Editing an antibody Fv against a Lar family restriction alleviation protein

Target, a Lar family restriction alleviation protein: MNYEPVPQLKPCPFCGKTPMMKWSLDKPIIECANRKCEIQPSTFLHVTTDNARKLASIWNKRKEDE

Starting Fv, numbered sequentially along each chain: VH: QVQLVQSGAEVKKPGASVKVSCKASGYTLRRAQIHWVRQAPGQGLEWIGEFLPAFRVANYNEKFKSKATMTVDTSTNTAYMELSSLRSEDTAVYYCASEWLVSRGSIKLYWGQGTLVTVSS VL: DIQMTQSPSSLSASVGDRVTITCSASSSDGIFYWYQQKPGKAPKLLIYDADILQSGVPSRFSGSGSGTDYTFTISSLQPEDIATYYCQQQSNPSSTFGQGTKVEIK

In silico complex, binder last:
């Protein structure tokens, strides 16, 4: 059974805090858990993968760096 | 109802290994974040690590990276933690805990009853 | 690695007193939890994310704080509140407990 470290996650682009990787309702998500963040972005609505590296890459994607 | 039931107490000699089990009922561990925590007699709580079965990822407290191994058997809905190269200072109660997010800012957190591991020379 | 300083290590107070426990973390990046633990029992979560009181927890318990400094308060100490209390900061990739505060009745 191959277990890897939790992937490194970029800070929330709106508040700068480290996001959380959690199981939410029926699926895994990455989200900004800072309640003081005015945006609190999340992978909840559209992301369906349960692959940690893929989920992390989606969260880490920053359009300005492309 | 959600319940975590751990394996019974163990007595081991220094250098041995032990595998503690944590069986869940009322939900599937695949959909949880699992923690292992220990408490030496008369001491505080010490975080060993976390495991997210659905993602197949784990984080260990650096102190425990070479001592503890966390696994899950989803077919039996049971989490395991194996401790190797036991020393007397590993004598402690070992707890499993599972958590998941109910909604943004809200979690459910359940604890096992604890497993005493005694390492005696 | 997160350093966590919880204080005091122990306290003794009378029924009805206001009790305050503090935790200071070396990092401002994480989610703070507060636990109650009675002898021979697993910890019980009282406060999630610094100030969110868990279901079934009496309203005399509260938490506050931000950044690195967090406070847990029992507004009117009751006999059943004799326990050891722990803070915890959970962050990716690590988690750390405070060393605990033993609360006793005079």

All structures and binding effects here are computed rather than measured, and may be mistaken.

VL Y33, in CDR-L1, only grazes target K22. Does Y33D help, hurt or make no difference?

Result: It is predicted to hurt. The candidate has no reliable binding pose. So light a contact hardly explains this, but the ring may support the neighbouring loops.

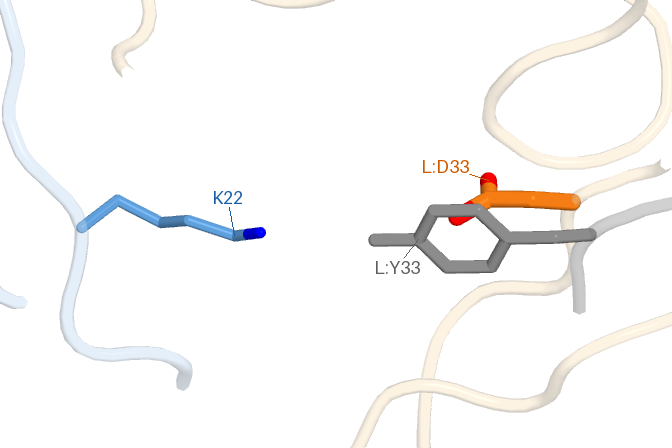
VL Y33D near target K22, with the old side chain gray, the new one orange and the target blue. In every panel, a dashed line is a polar contact in that particular model; the text goes by what most predictions agree on, which may be fewer bonds.

In CDR-H3, VH E99 forms a salt bridge with target K22, and VH V102 brushes target L25. How does E99Y/V102K affect complex formation?

Result: It is predicted to be about unchanged, and the parent sequence stays. Y99 finds no steady contact and K102 still brushes L25, suggesting that the salt bridge is dispensable.

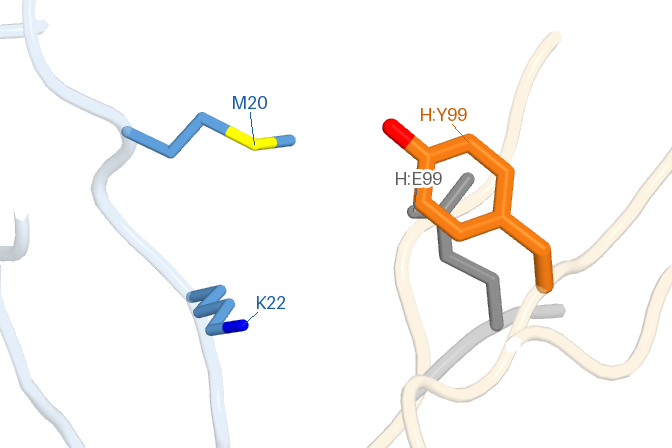
VH E99Y with target M20 and K22.

VH A54, in CDR-H2, rests against target W23. Is the A54G variant a weaker or stronger partner?

Result: Stronger, by prediction, and it becomes the parent sequence. G54 only skims target W23 and D50, but VH F55 now reaches W23 and VH R31 packs against target D26. Removing the methyl probably lets the loop settle closer.

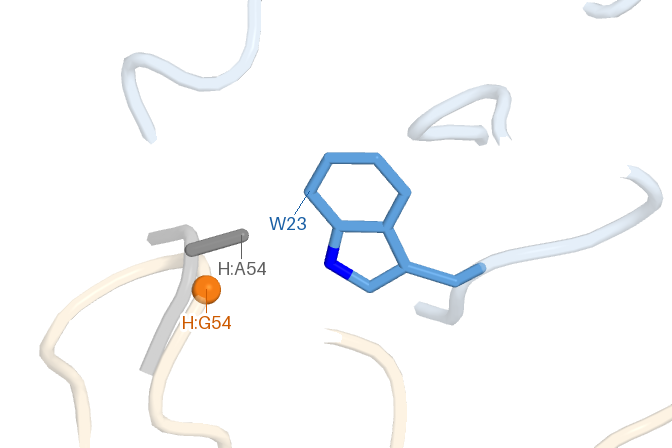
VH A54G with target W23.

VL I31, in CDR-L1, lightly touches target A33. Is binding impaired by I31L?

Result: No, predicted binding is preserved, though the edit is not kept. L31 packs against target M20, while VH R104 loses a hydrogen bond to the target C32 backbone. Either hydrophobic shape seems acceptable.

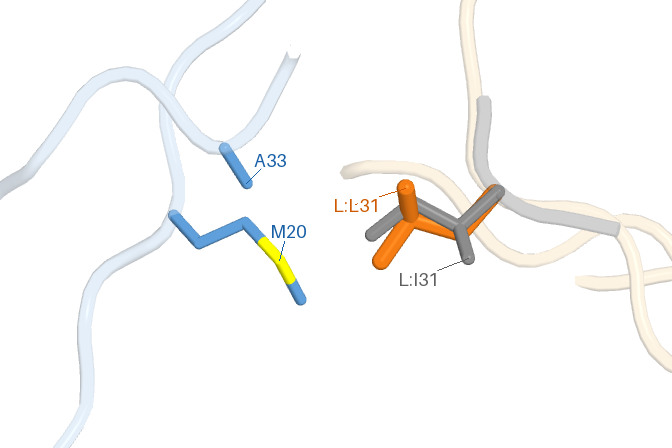
VL I31L with target M20 and A33.

VH V57, in CDR-H2, lies against target P5 and V6. VL D49, in CDR-L2, holds target R35 through a salt bridge and a backbone hydrogen bond. How would you rate V57P/D49G?

Result: It is predicted to hurt badly, leaving no dependable pose. Proline may distort the stretch that pairs with the target's N-terminal backbone, and glycine removes a charge partner for R35. Either could be responsible.

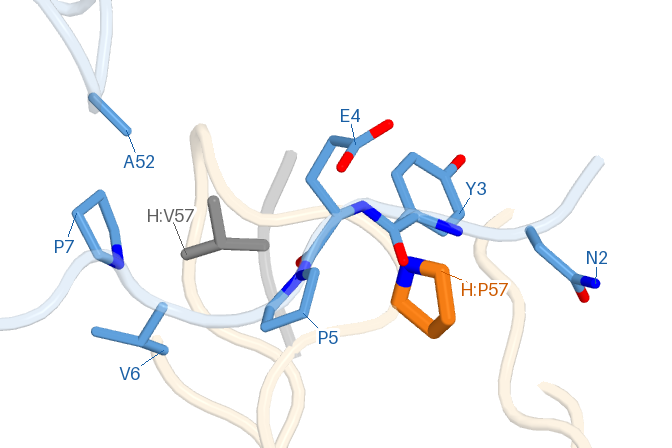
VH V57P laid onto the parent's pose, with target residues N2 to P7 and A52.

VH R31, in CDR-H1, packs against target W23 and D26 and forms a salt bridge with the latter. VH G105, in CDR-H3, has no steady contact. What does R31M/G105S do to complex formation?

Result: Complex formation is predicted to be favoured, and both edits enter the parent sequence. M31 keeps both packing contacts, S105 grazes target R35, and VH L101 gains target M20. Packing may matter more than charge at position 31, though neither edit is tested alone.

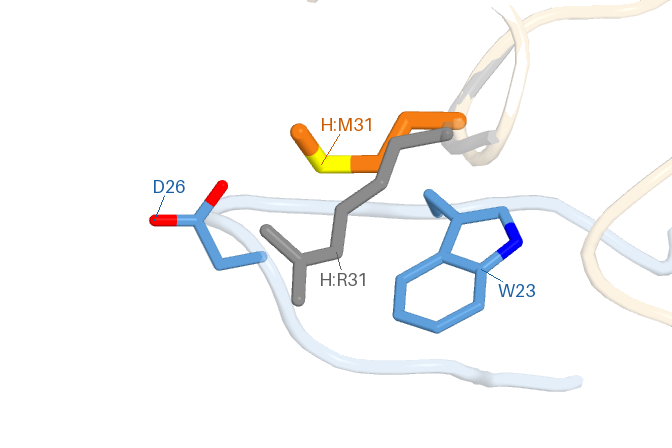
VH R31M with target W23 and D26.

VH G54 skims target W23 and D50, and VH S105 skims target R35. Does G54V/S105T make a weaker or stronger partner?

Result: Much weaker, the prediction says. V54 packs against W23 and D50, and T105 still skims R35. However, VH F55 loses W23, VH L101 loses target M20, and VH A58 loses its backbone bond to target V6. Valine probably props the loop away, consistent with glycine outperforming alanine, although T105 may contribute.

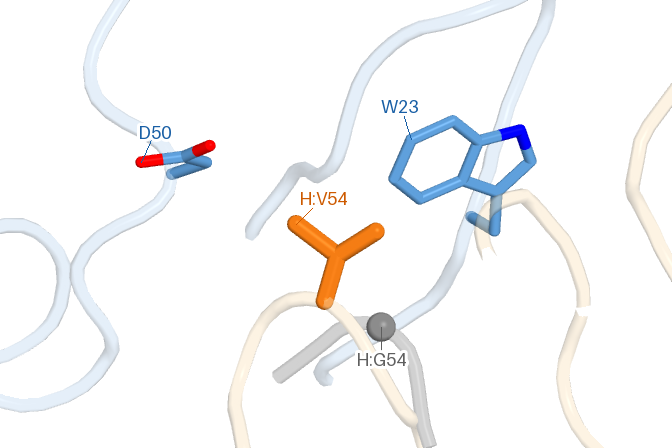
VH G54V with target W23 and D50.

VH A58, in CDR-H2, touches target Y3 and pairs its backbone with target E4 and V6. VL G30 (CDR-L1) and S91 (CDR-L3) make no steady contacts. Does VH A58T with VL G30N/S91L impair binding?

Result: Yes, predicted binding is severely impaired. T58 keeps alanine's contacts, N30 grazes target K17, and L91 stays out of contact. These small changes do not explain the drop.

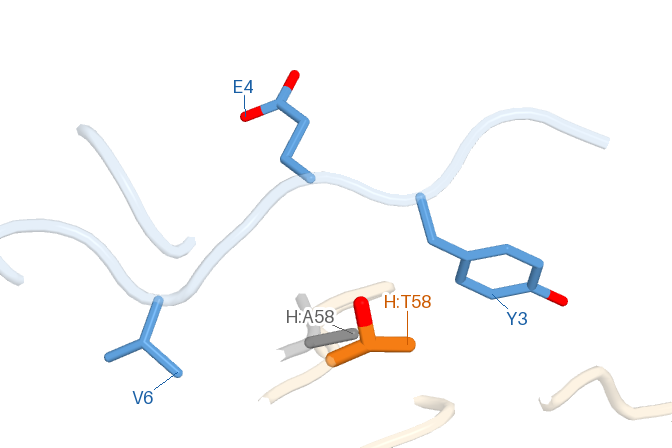
VH A58T with target Y3, E4 and V6.

VH F55, in CDR-H2, nestles among target M21, K22, W23, P28, D50, A52 and L55. In CDR-H3, VH L101 packs against target M20 and K22, while VH R104 forms a salt bridge with target E31 and hydrogen bonds to the C32 and Q40 backbones. Is F55W/L101V/R104Y helpful, harmful or neutral?

Result: Very harmful, as modelled. W55 gains target I29 but loses K22 and D50, and V101 keeps only M20. Y104 lies against target R35 and Q40 without arginine's polar bonds. Any of these losses could matter.

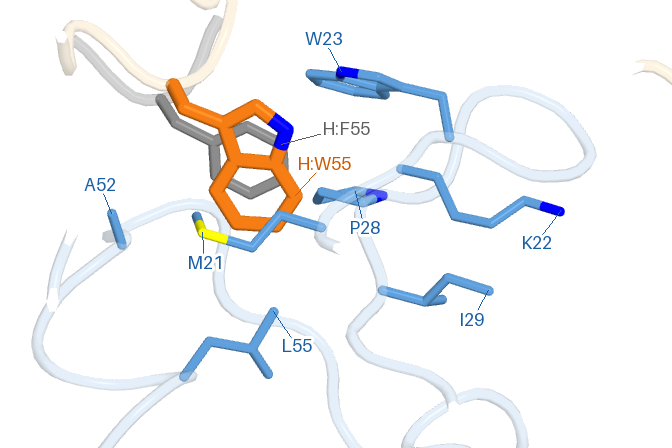
VH F55W with target M21, K22, W23, P28, I29, A52 and L55.

VH A58 pairs with target E4 and V6. VL D29 (CDR-L1) hydrogen-bonds to the side chain and backbone of target T18, and VL N92 (CDR-L3) to the target P7 backbone. What follows for complex formation from VH A58V with VL D29S/N92K?

Result: It is predicted to be strongly disfavoured. V58 keeps the pairing, S29 bonds to T18 only through its own backbone, and K92 trades the P7 bond for packing against T18. Lost side-chain bonds or a second branched residue at 58 might be responsible.

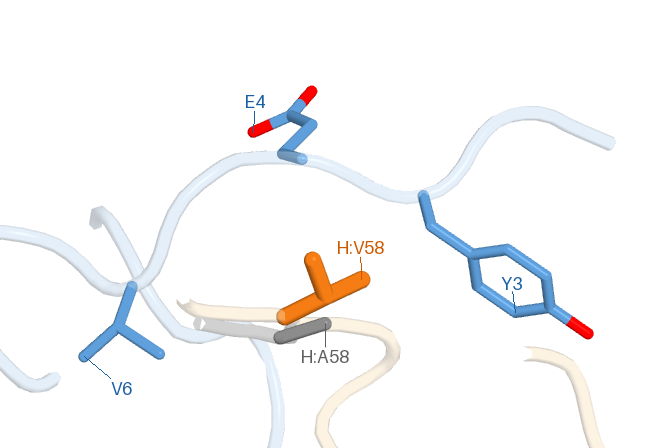
VH A58V with target Y3, E4 and V6.

VH F55 fills the largely hydrophobic pocket around target M21, W23 and P28. Is F55W alone a weaker or stronger partner?

Result: Far weaker, in the prediction. W55 retains target W23, P28, A52 and L55 but loses M21, K22 and D50. The larger ring apparently cannot seat as well, which could by itself explain the earlier F55W candidate.

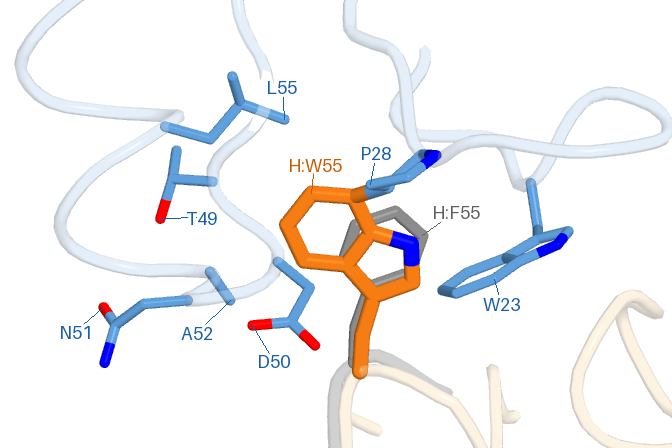
VH F55W with target W23, P28, T49, D50, N51, A52 and L55.

VH A58 sits against target Y3, its backbone bonded to E4 and V6. Is binding impaired by A58T alone?

Result: Yes, predicted binding falls sharply. T58 keeps those contacts, and only the distant packing of VH L101 on target M20 disappears. The cause is unclear, but every candidate with threonine or valine here fares badly, suggesting that β-branched side chains fit poorly.

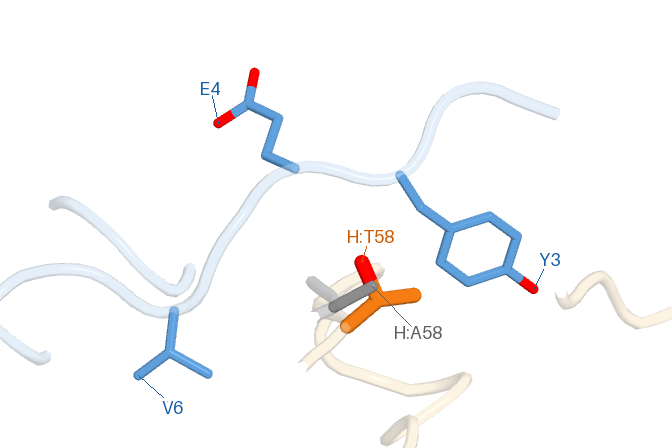
VH A58T with target Y3, E4 and V6.

The backbone of VL S28, in CDR-L1, bonds to target K17, and VL D49 forms its salt bridge with target R35. Does S28R/D49I help, hurt or neither?

Result: It is expected to hurt. R28 merely brushes K17, I49 merely brushes target A33, and VL D29 loses hydrogen bonds to target T18. Despite a new salt bridge from VL D51 to target K36, this basic surface probably disfavours losing an acid and gaining an arginine.

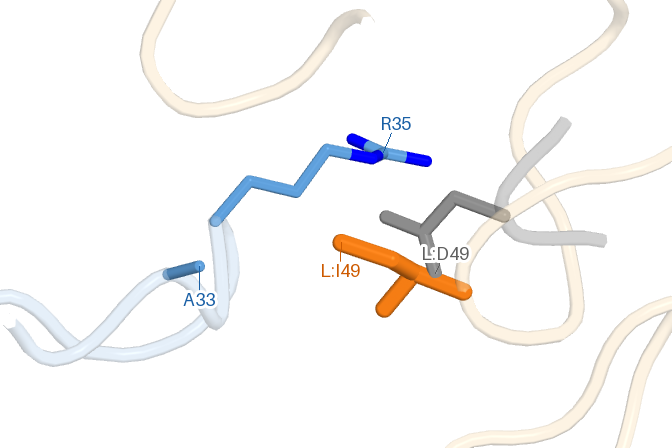
VL D49I with target A33 and R35.

VL D29 hydrogen-bonds to target T18, and VL D51, in CDR-L2, forms a salt bridge with target R35. How does complex formation respond to D29M/D51Q?

Result: It is predicted to be disfavoured. M29 packs against target P11 and keeps a backbone bond to T18, while Q51 hydrogen-bonds to target K36. These contacts seem not to repay the loss of two acids facing basic residues.

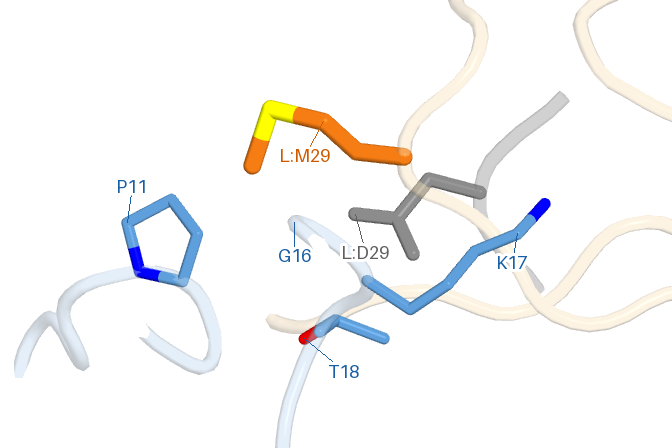
VL D29M with target P11, G16, K17 and T18.

VH N59, in CDR-H2, lies against target V6. Does N59M give a weaker or stronger partner?

Result: Weaker, according to the prediction. M59 still packs against V6, so the contacts offer little explanation. A greasier side chain is no automatic gain beside a hydrophobic residue.

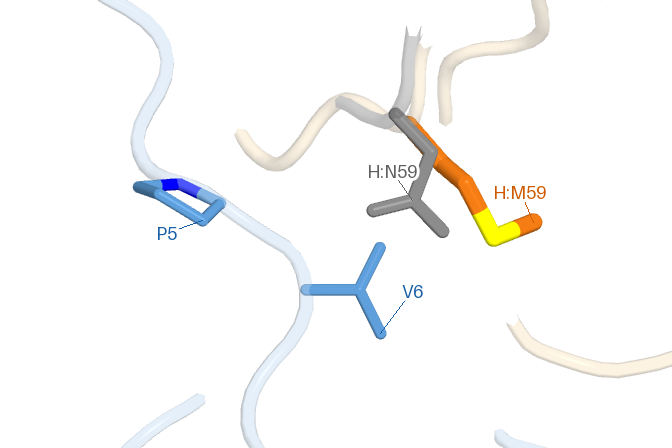
VH N59M with target P5 and V6.

VH L101 packs against target M20 and K22, while VL G30 and Q90 (CDR-L3) lack steady contacts. Is binding impaired by VH L101Q with VL G30N/Q90Y?

Result: No, predicted binding is enhanced, and all three edits are kept. Q101 hydrogen-bonds to K22 and touches target S24, N30 makes a backbone hydrogen bond to target K17, and Y90 covers target T18 and M20. VH R104 shifts from target C32 and Q40 to S24, L25 and F44. Tyrosine plausibly takes over M20 while glutamine suits the polar lysine, but no edit is isolated.

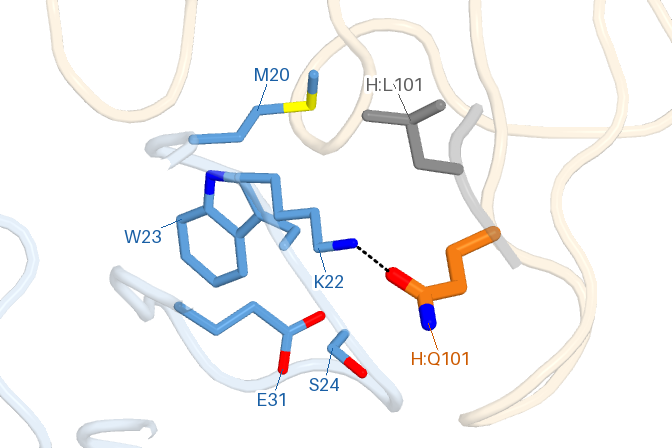
VH L101Q with target M20, K22, W23, S24 and E31.

The best design carries VH R31M/A54G/L101Q/G105S and VL G30N/Q90Y, and is predicted to bind far better than the start: VH: QVQLVQSGAEVKKPGASVKVSCKASGYTLRMAQIHWVRQAPGQGLEWIGEFLPGFRVANYNEKFKSKATMTVDTSTNTAYMELSSLRSEDTAVYYCASEWQVSRSSIKLYWGQGTLVTVSS VL: DIQMTQSPSSLSASVGDRVTITCSASSSDNIFYWYQQKPGKAPKLLIYDADILQSGVPSRFSGSGSGTDYTFTISSLQPEDIATYYCQQYSNPSSTFGQGTKVEIK

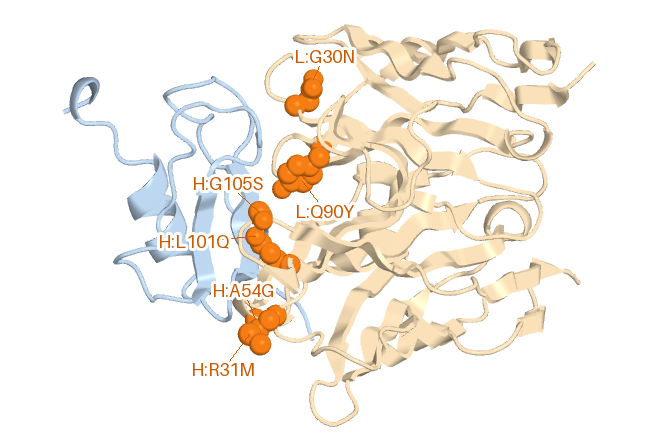
The final complex, with the target pale blue, the binder pale orange and changed side chains as orange spheres.

Against this target, the predictions favour a closely fitted CDR-H2. That means phenylalanine at VH 55 in the pocket around target M21, W23 and P28, glycine at VH 54, and alanine at VH 58, where the backbone pairs with target E4 and V6. They also prefer asparagine to methionine at VH 59, and tyrosine to aspartate at VL 33.

With less certainty, since these edits come in groups, they favour methionine at VH 31 against target W23, a polar VH 101 by target K22, arginine at VH 104 opposite target E31, and an aromatic VL 90 over target M20. Acids at VL 29, 49 and 51 appear to suit the target's basic K17, R35 and K36. The changes to avoid are tryptophan at VH 55, branching at VH 58, and probably bulk at VH 54 and proline at VH 57.